Researcher: The target is an AcrR family transcriptional regulator from Actinomycetes, and the binder is a 64-residue minibinder.
Target sequence: MTASRPDSGQVRRQERGRRRMAQILDAAEDTIAEVGFEEATTNAIAARAGVSPGSLYQFFRNKDEILDGIVERYTTTSQEFWDHQLSGEGARMELAAFLDRVLGALAAFKTERPAFWVLFHGSAASPKLAVVAEQIRAGIGDRLREVFRQRAPEVSEERLELLAAITISTVRGVLPMVLNAPPERRAALLAETKALLLGYLGPALEGEERGGNERATGKVPR
Starting binder, the first reference: MKLTEEERVRILKLAATATSKEYEEAERLIDEAEKEGKITKEEAQNMKDEAVALYIAIALAMTS
Every pose and every binding outcome we discuss is computed by structure prediction; none of it is measured. The first variant carries three mutations in helix 1: A16G, S20E and Y23F. Do they affect how the binder binds the target?

Modeller: They seem to: binding is predicted to improve. In the reference, A16 packs against the target's S78 and Q79, S20 only grazes R143, and Y23 lies against R143. In the variant, G16 makes a backbone H-bond to W82, E20 forms a salt bridge with R143, and F23 keeps its packing on R143. The new charge pair is a plausible contributor, since an acid suits an arginine, but the three mutations come together and can't be ranked. All three carry forward into the new reference.

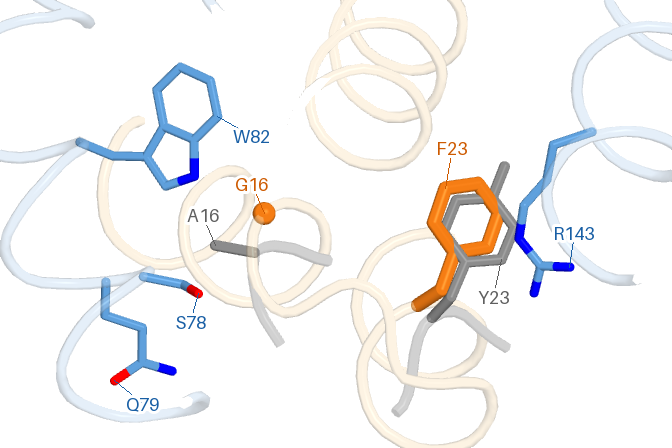
A16G and Y23F in close-up, with the old side chains gray, the new ones orange, and the target's S78, Q79, W82 and R143 blue. Throughout, dashed lines are the polar contacts of just the one model drawn; the text follows the consensus of the predictions, so the two can differ.

Researcher: Next, R8I and F23W in helix 1, with A61Q in helix 2. What is the expected binding outcome relative to the reference?

Modeller: Likely impaired, and by a large margin in the prediction. In the reference, R8 sits loosely near the target's L86, E89 and G90, F23 packs on R143, and A61 fits against F109 and K110, with a backbone H-bond to K110. The variant has no trustworthy pose, so there are no new contacts to read. Glutamine is larger and more polar than alanine, which may suit the spot beside F109 poorly, but any of the three could be responsible. The reference stays.

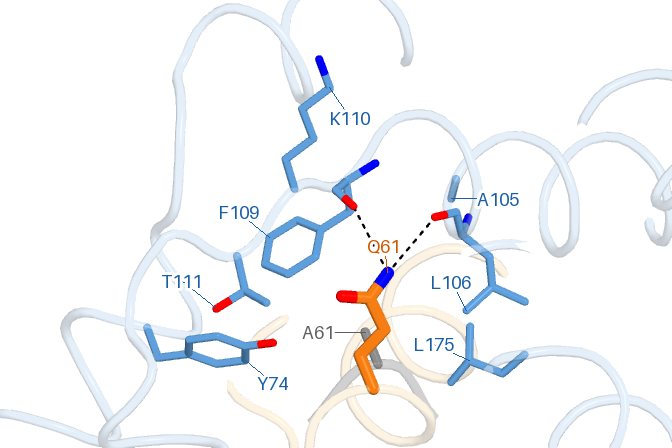
A61Q in close-up, with the target's Y74, A105, L106, F109, K110, T111 and L175.

Researcher: Now a single mutation in the C-terminal loop, S64E. Would ordering it give me a better binder than I have now?

Modeller: No, a worse binder, according to the prediction. S64 packs on the target's R172 and H-bonds to it. E64 still packs there, trades the H-bond for a salt bridge, and adds a backbone H-bond to H121. The neighbors lose out, though: T63 gives up its H-bond to R172 and its packing on I136, and I58 leaves F81. Glutamate's charge suits arginine, so the likelier cost is in those neighboring contacts. S64 stays.

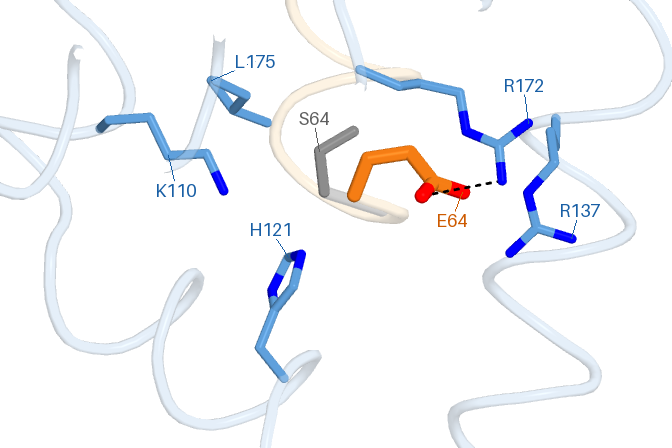
S64E in close-up, with the target's K110, H121, R137, R172 and L175.

Researcher: Imagine a version that differs from the reference only by Y55G and A61G, both in helix 2. How would its affinity for the target compare?

Modeller: Much lower than the reference, by prediction. Y55 packs on the target's G139 and R143, while A61 packs on F109 and K110 and makes a backbone H-bond to K110. With both changed to glycine, the binder is no longer placed with any confidence. Glycine has no side chain to pack with, and the loss of tyrosine's large ring could matter most, though the pair doesn't separate the two effects. Y55 and A61 remain.

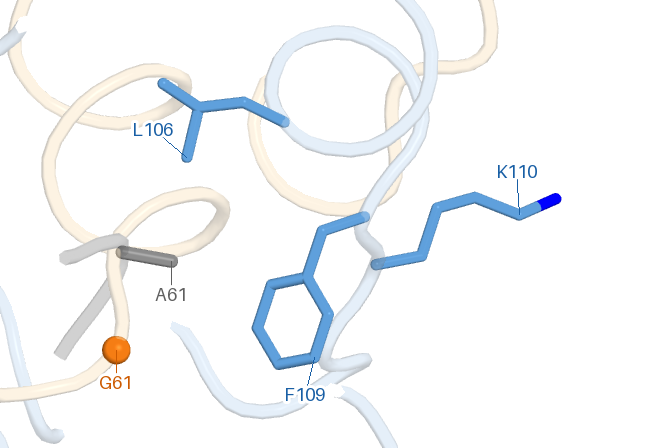
A61G in close-up, with the target's L106, F109 and K110.

Researcher: If K13R in helix 1 and N46Q in helix 2 were the only differences from the reference, would binding remain the same?

Modeller: No, it would decrease, the prediction says. K13 packs on the target's Q79 and forms a salt bridge with D83; R13 keeps the positive charge but ends up only brushing T75. N46 packs on R92 and H-bonds to the backbone of A91 and M93; Q46 stays near that loop without a firm contact. D49 picks up an H-bond to the backbone of M93, which evidently doesn't compensate. One inference is that glutamine's extra length disturbs the fit at 46, but the two mutations aren't separated. Both are dropped.

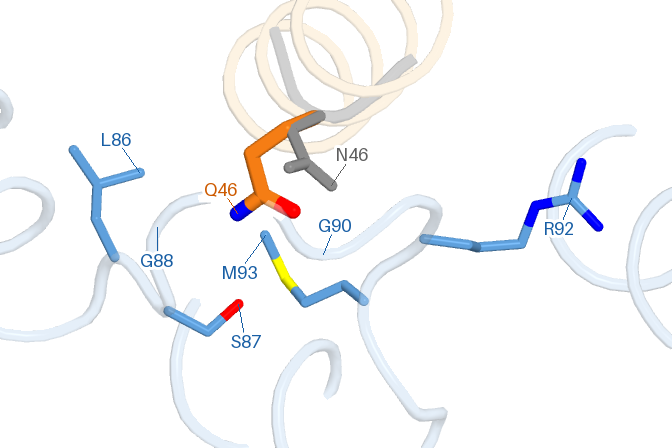
N46Q in close-up, the old binder laid onto the new pose, with the target's L86, S87, G88, G90, R92 and M93.

Researcher: Y55E and L60F, both in helix 2. Do they affect how the binder binds the target?

Modeller: They seem to: binding is predicted to weaken greatly. Y55 packs on the target's G139 and R143, and L60 on L106, I140, V171 and R172. The variant gives no reliable pose. An acid near R143 is reasonable on charge alone, so the concern there would be the lost aromatic ring; at 60, phenylalanine may be too bulky. Either could be at fault, and the reference is unchanged.

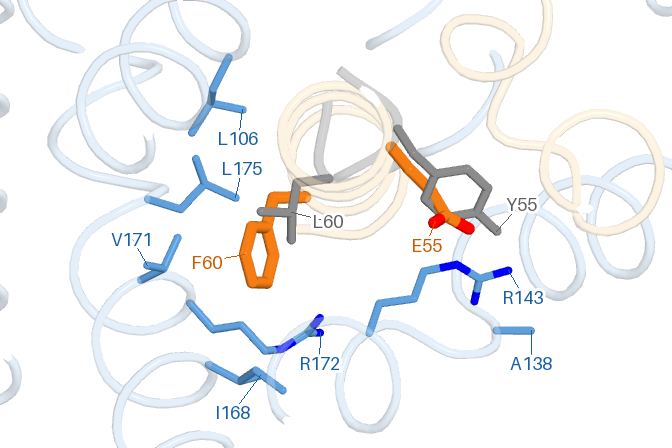
L60F and Y55E in close-up, with the target's L106, A138, R143, I168, V171, R172 and L175.

Researcher: M62I, near the end of helix 2. What is the expected outcome relative to the reference?

Modeller: Likely improved, on the prediction. M62 packs on the target's Y74, F120 and I136, and I62 packs on the same three. The one recorded gain is elsewhere: Y55 now H-bonds to the backbone of I136. Isoleucine stays hydrophobic, which suits these neighbors, but the contacts don't really show why it does better than methionine. I62 joins the reference.

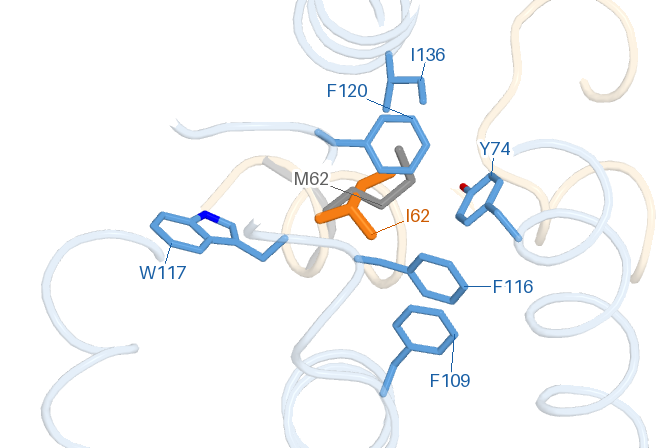
M62I in close-up, with the target's Y74, F109, F116, W117, F120 and I136.

Researcher: T19L in helix 1, A59Q in helix 2 and S64E in the loop. Would ordering this variant give me a better binder?

Modeller: No, a far worse binder, as predicted. T19 merely skims the target's Y74, A59 packs on I140, and S64 packs on and H-bonds to R172, with a backbone H-bond to W117. None of this can be followed into the variant, whose pose is unreliable. A polar glutamine against I140 is a reasonable suspect, but this variant alone can't prove it. Nothing carries forward.

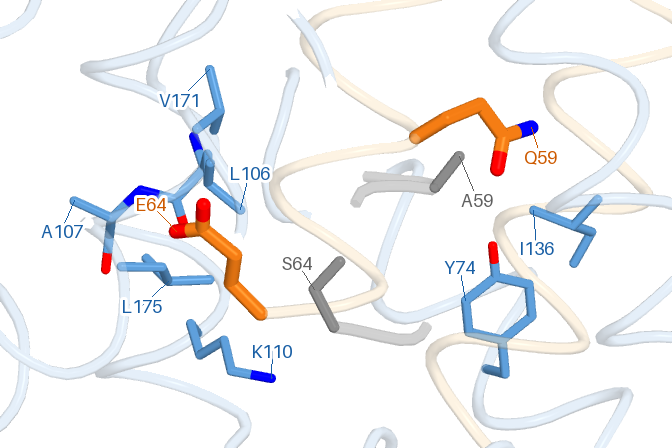
S64E and A59Q in close-up, the variant laid onto the earlier design's pose, with the target's Y74, L106, A107, K110, I136, V171 and L175.

Researcher: Suppose the binder differs from the reference only by E20W in helix 1 and I56F in helix 2. How would its affinity compare?

Modeller: Far lower than the reference, in the prediction. E20 holds a salt bridge with the target's R143, and I56 packs on V102, I140 and L144. The variant has no dependable pose. Tryptophan can't replace glutamate's charge, and phenylalanine may overfill the space at 56; the blame can't be divided. E20 and I56 stay.

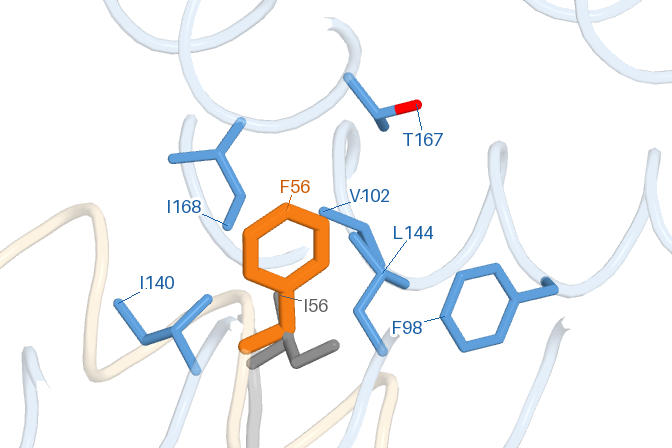
I56F in close-up, with the target's F98, V102, I140, L144, T167 and I168.

Researcher: If E42K, A59D and S64D were the only differences, would binding remain the same?

Modeller: No, it would decrease sharply, by prediction. E42, in helix 2, has no steady contact with the target. A59 packs on I140, and S64 packs on and H-bonds to R172. Again the pose can't be trusted. Aspartate would put a charge against hydrophobic I140, a plausible problem, but the mutations arrive together. The reference holds.

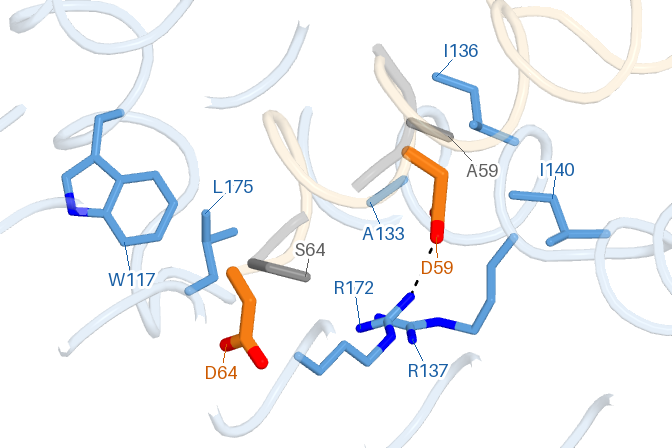
S64D and A59D in close-up, with the target's W117, A133, I136, R137, I140, R172 and L175.

Researcher: A59Q by itself, then. Does it affect how the binder binds the target?

Modeller: It seems to: binding is predicted to weaken greatly. Here the pose is readable. A59 packs on the target's I140; Q59 packs on both I136 and I140. Yet Y55 loses its packing on G139 and its H-bond to the backbone of I136, and T17 loses a backbone H-bond to Y74. More contact at 59 is therefore no gain, probably because a larger, polar side chain is a poor match for two isoleucines. A59 stays.

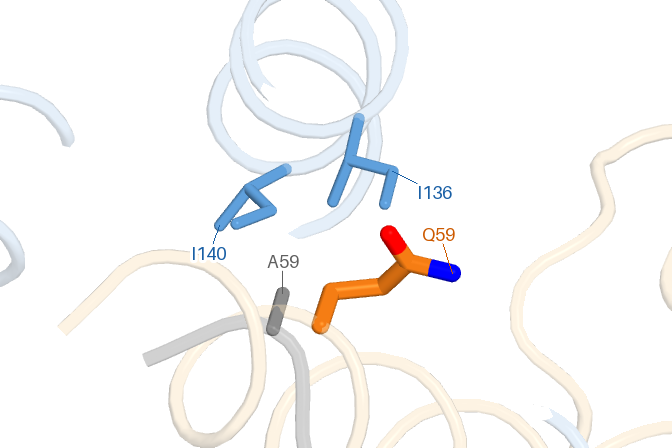
A59Q in close-up, with the target's I136 and I140.

Researcher: K13I and A18G in helix 1, plus A61L in helix 2. What is the expected outcome?

Modeller: Likely impaired relative to the reference, and severely, the prediction suggests. K13 packs on the target's Q79 and pairs with D83, A18 lightly touches Y74 and I136, and A61 packs on F109 and K110. No confident placement survives. Isoleucine can't form the salt bridge with D83, but leucine's added bulk at 61 could be just as costly. All three mutations are dropped.

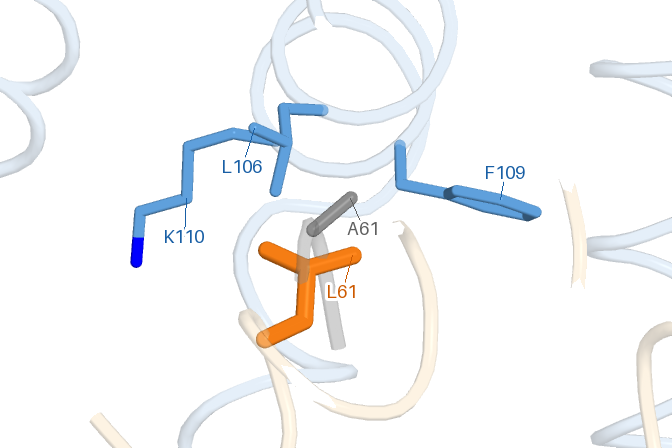
A61L in close-up, with the target's L106, F109 and K110.

Researcher: E5D and L12I, both in helix 1. Would ordering them give me a better binder?

Modeller: No, a much worse binder, by prediction. E5 is only marginally in contact with the target's L86 and G88, while L12 packs on L86. In the variant the binder shifts, and neither D5 nor I12 keeps a steady contact. G16 and T17 lose their backbone H-bonds to W82 and Y74, and E50 comes off M93. Both mutations preserve the chemical character, so the contacts don't explain such a large drop. The reference stays.

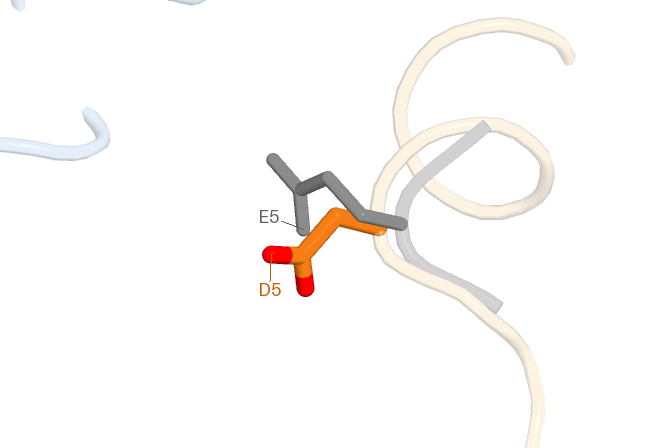
E5D in close-up, the old binder laid onto the new pose, with no target residue close enough to be drawn.

Researcher: Imagine the reference changed only by T19L and S64E. How would its affinity compare?

Modeller: Higher than the reference, as predicted. The binder shifts on the target. L19 still makes only glancing contact, now with T75, while E64 forms a salt bridge with R172 and packs on L175. Helix 1 and the loop before it gain more: L3 packs on L119, E5 H-bonds to S126, and E6 pairs with K128. K13 gives up Q79 and D83. The new charge pairs probably help, but S64E alone was predicted worse in the earlier M62 background, so it can't take the credit by itself. This is also the earlier triple without A59Q, which points to Q59 as what sank that variant. L19 and E64 carry forward.

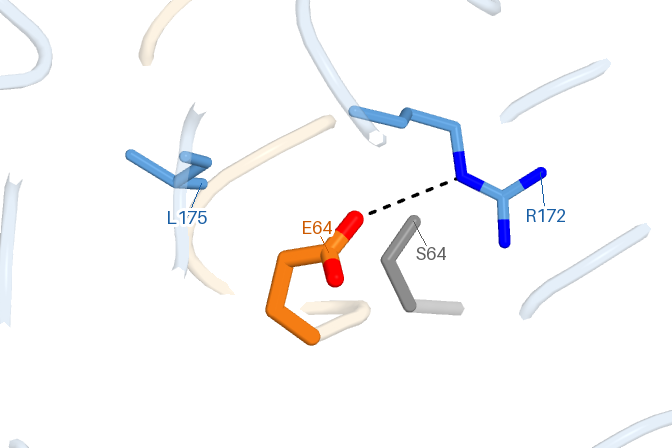
S64E in close-up, the old binder laid onto the new pose, with the target's R172 and L175.

Researcher: If E22D in helix 1 and Y55F and A59Q in helix 2 were the only differences, would binding remain the same?

Modeller: No, it would decrease a great deal, on the prediction. E22 packs on the target's T76 and H-bonds to S78, Y55 packs on G139, I140 and R143, and A59 packs on I140. The pose becomes unreliable. A59Q was enough for a large predicted loss on its own in the previous reference, so it may account for this one; E22D and Y55F remain unjudged. None is kept.

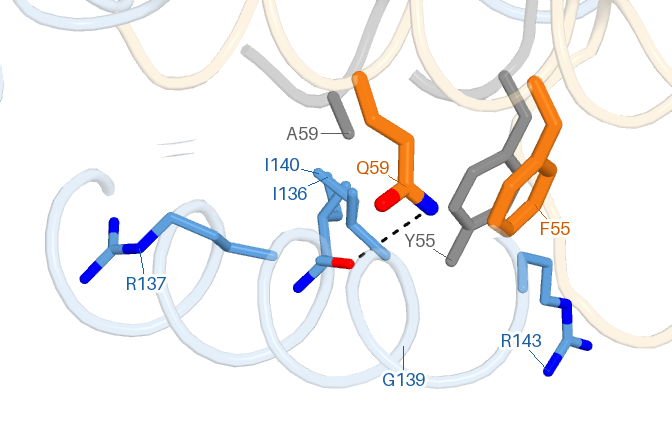
Y55F and A59Q in close-up, with the target's I136, R137, G139, I140 and R143.

Researcher: I39M in the loop between the helices, with L54V and I56A in helix 2. Do they affect how the binder binds the target?

Modeller: They seem to: binding is predicted to weaken greatly. I39 has no steady contact with the target, L54 packs on T77, and I56 packs on I140 and L144. The variant can't be placed confidently. Alanine offers much less hydrophobic surface than isoleucine at 56, a likely cost, though not one isolated here. The reference is unchanged.

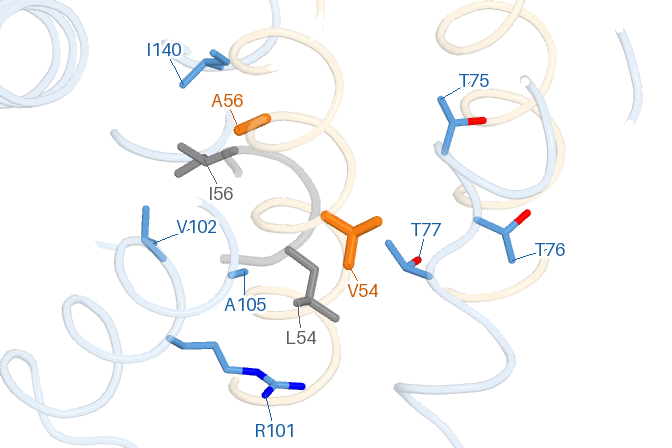
L54V and I56A in close-up, the variant laid onto the earlier design's pose, with the target's T75, T76, T77, R101, V102, A105 and I140.

Researcher: A15V in helix 1. What is the expected outcome relative to the reference?

Modeller: Likely impaired, by prediction. A15 packs on the target's F120, and so does V15. Around it, L14 loses D68 and V71, and A61 loses F116, while R8 gains an H-bond to the backbone of F120. Valine is hydrophobic enough for F120, so its extra bulk is the likelier trouble. A15 stays.

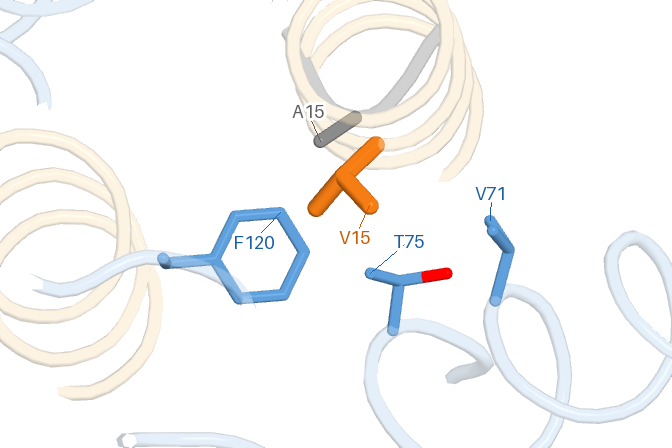
A15V in close-up, with the target's V71, T75 and F120.

Researcher: And I58A in helix 2: would ordering it give me a better binder than I have now?

Modeller: No, a worse binder, the prediction indicates. I58 packs on the target's T75 and F109; A58 keeps only F109. M47 also loses Q85, and Y55 loses G139. The smaller side chain buries less hydrophobic surface, which probably explains at least part of the drop. I58 stays.

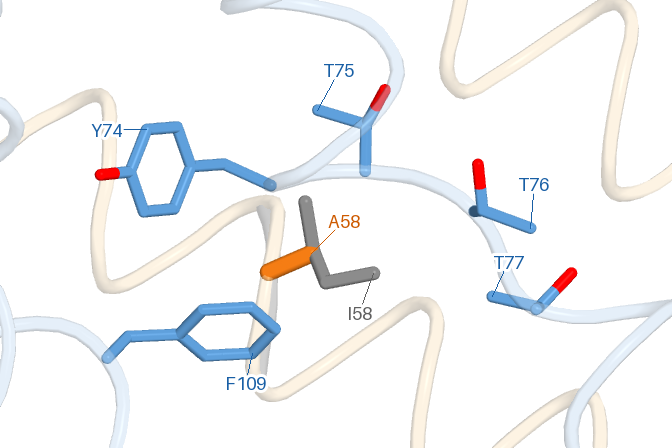
I58A in close-up, with the target's Y74, T75, T76, T77 and F109.

Researcher: Which design stands as the overall best?

Modeller: The reference that gained T19L and S64E. It also carries A16G, S20E, Y23F and M62I, and is predicted to bind far better than the starting binder.
Best design: MKLTEEERVRILKLAGTALEKEFEEAERLIDEAEKEGKITKEEAQNMKDEAVALYIAIALAITE

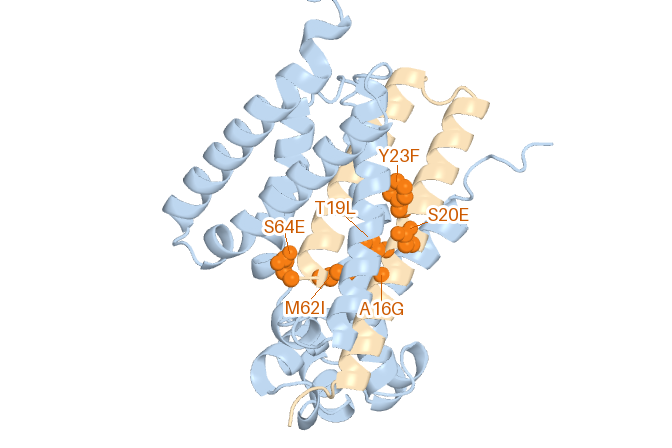
The whole final complex, target pale blue and binder pale orange, with the side chains that differ from the start shown as orange spheres.

Researcher: So what does this target want from a binder?

Modeller: The predictions favor a hydrophobic face on helix 2, closely matched in size. I56, I58, L60 and I62 cover the target's I140, L144, F109, L106, V171, F120 and I136. Position 58 wants its full isoleucine, and 62 prefers isoleucine to methionine; both were judged alone. At 56, both a larger and a smaller side chain appear only in failing combinations, so keeping isoleucine is sensible but less certain.

Small residues matter where the helices sit close to the target. A59 is the clearest case: avoid glutamine there, and probably aspartate. A15 is better left as alanine than enlarged to valine. A61 and Y55 are also best kept, though their replacements were never judged alone.

Around this face, the predictions favor charges that pair with the target: E20 with R143, D49 with R151, E50 with R101, E6 with K128, R10 with D68, and E64 with R172. The benefit of E64 seems to depend on its background. N46, which H-bonds to the backbone of M93, is worth keeping, with the caution that N46Q came alongside K13R. Above all, judge a mutation by what its neighbors lose as well as by the contact it gains.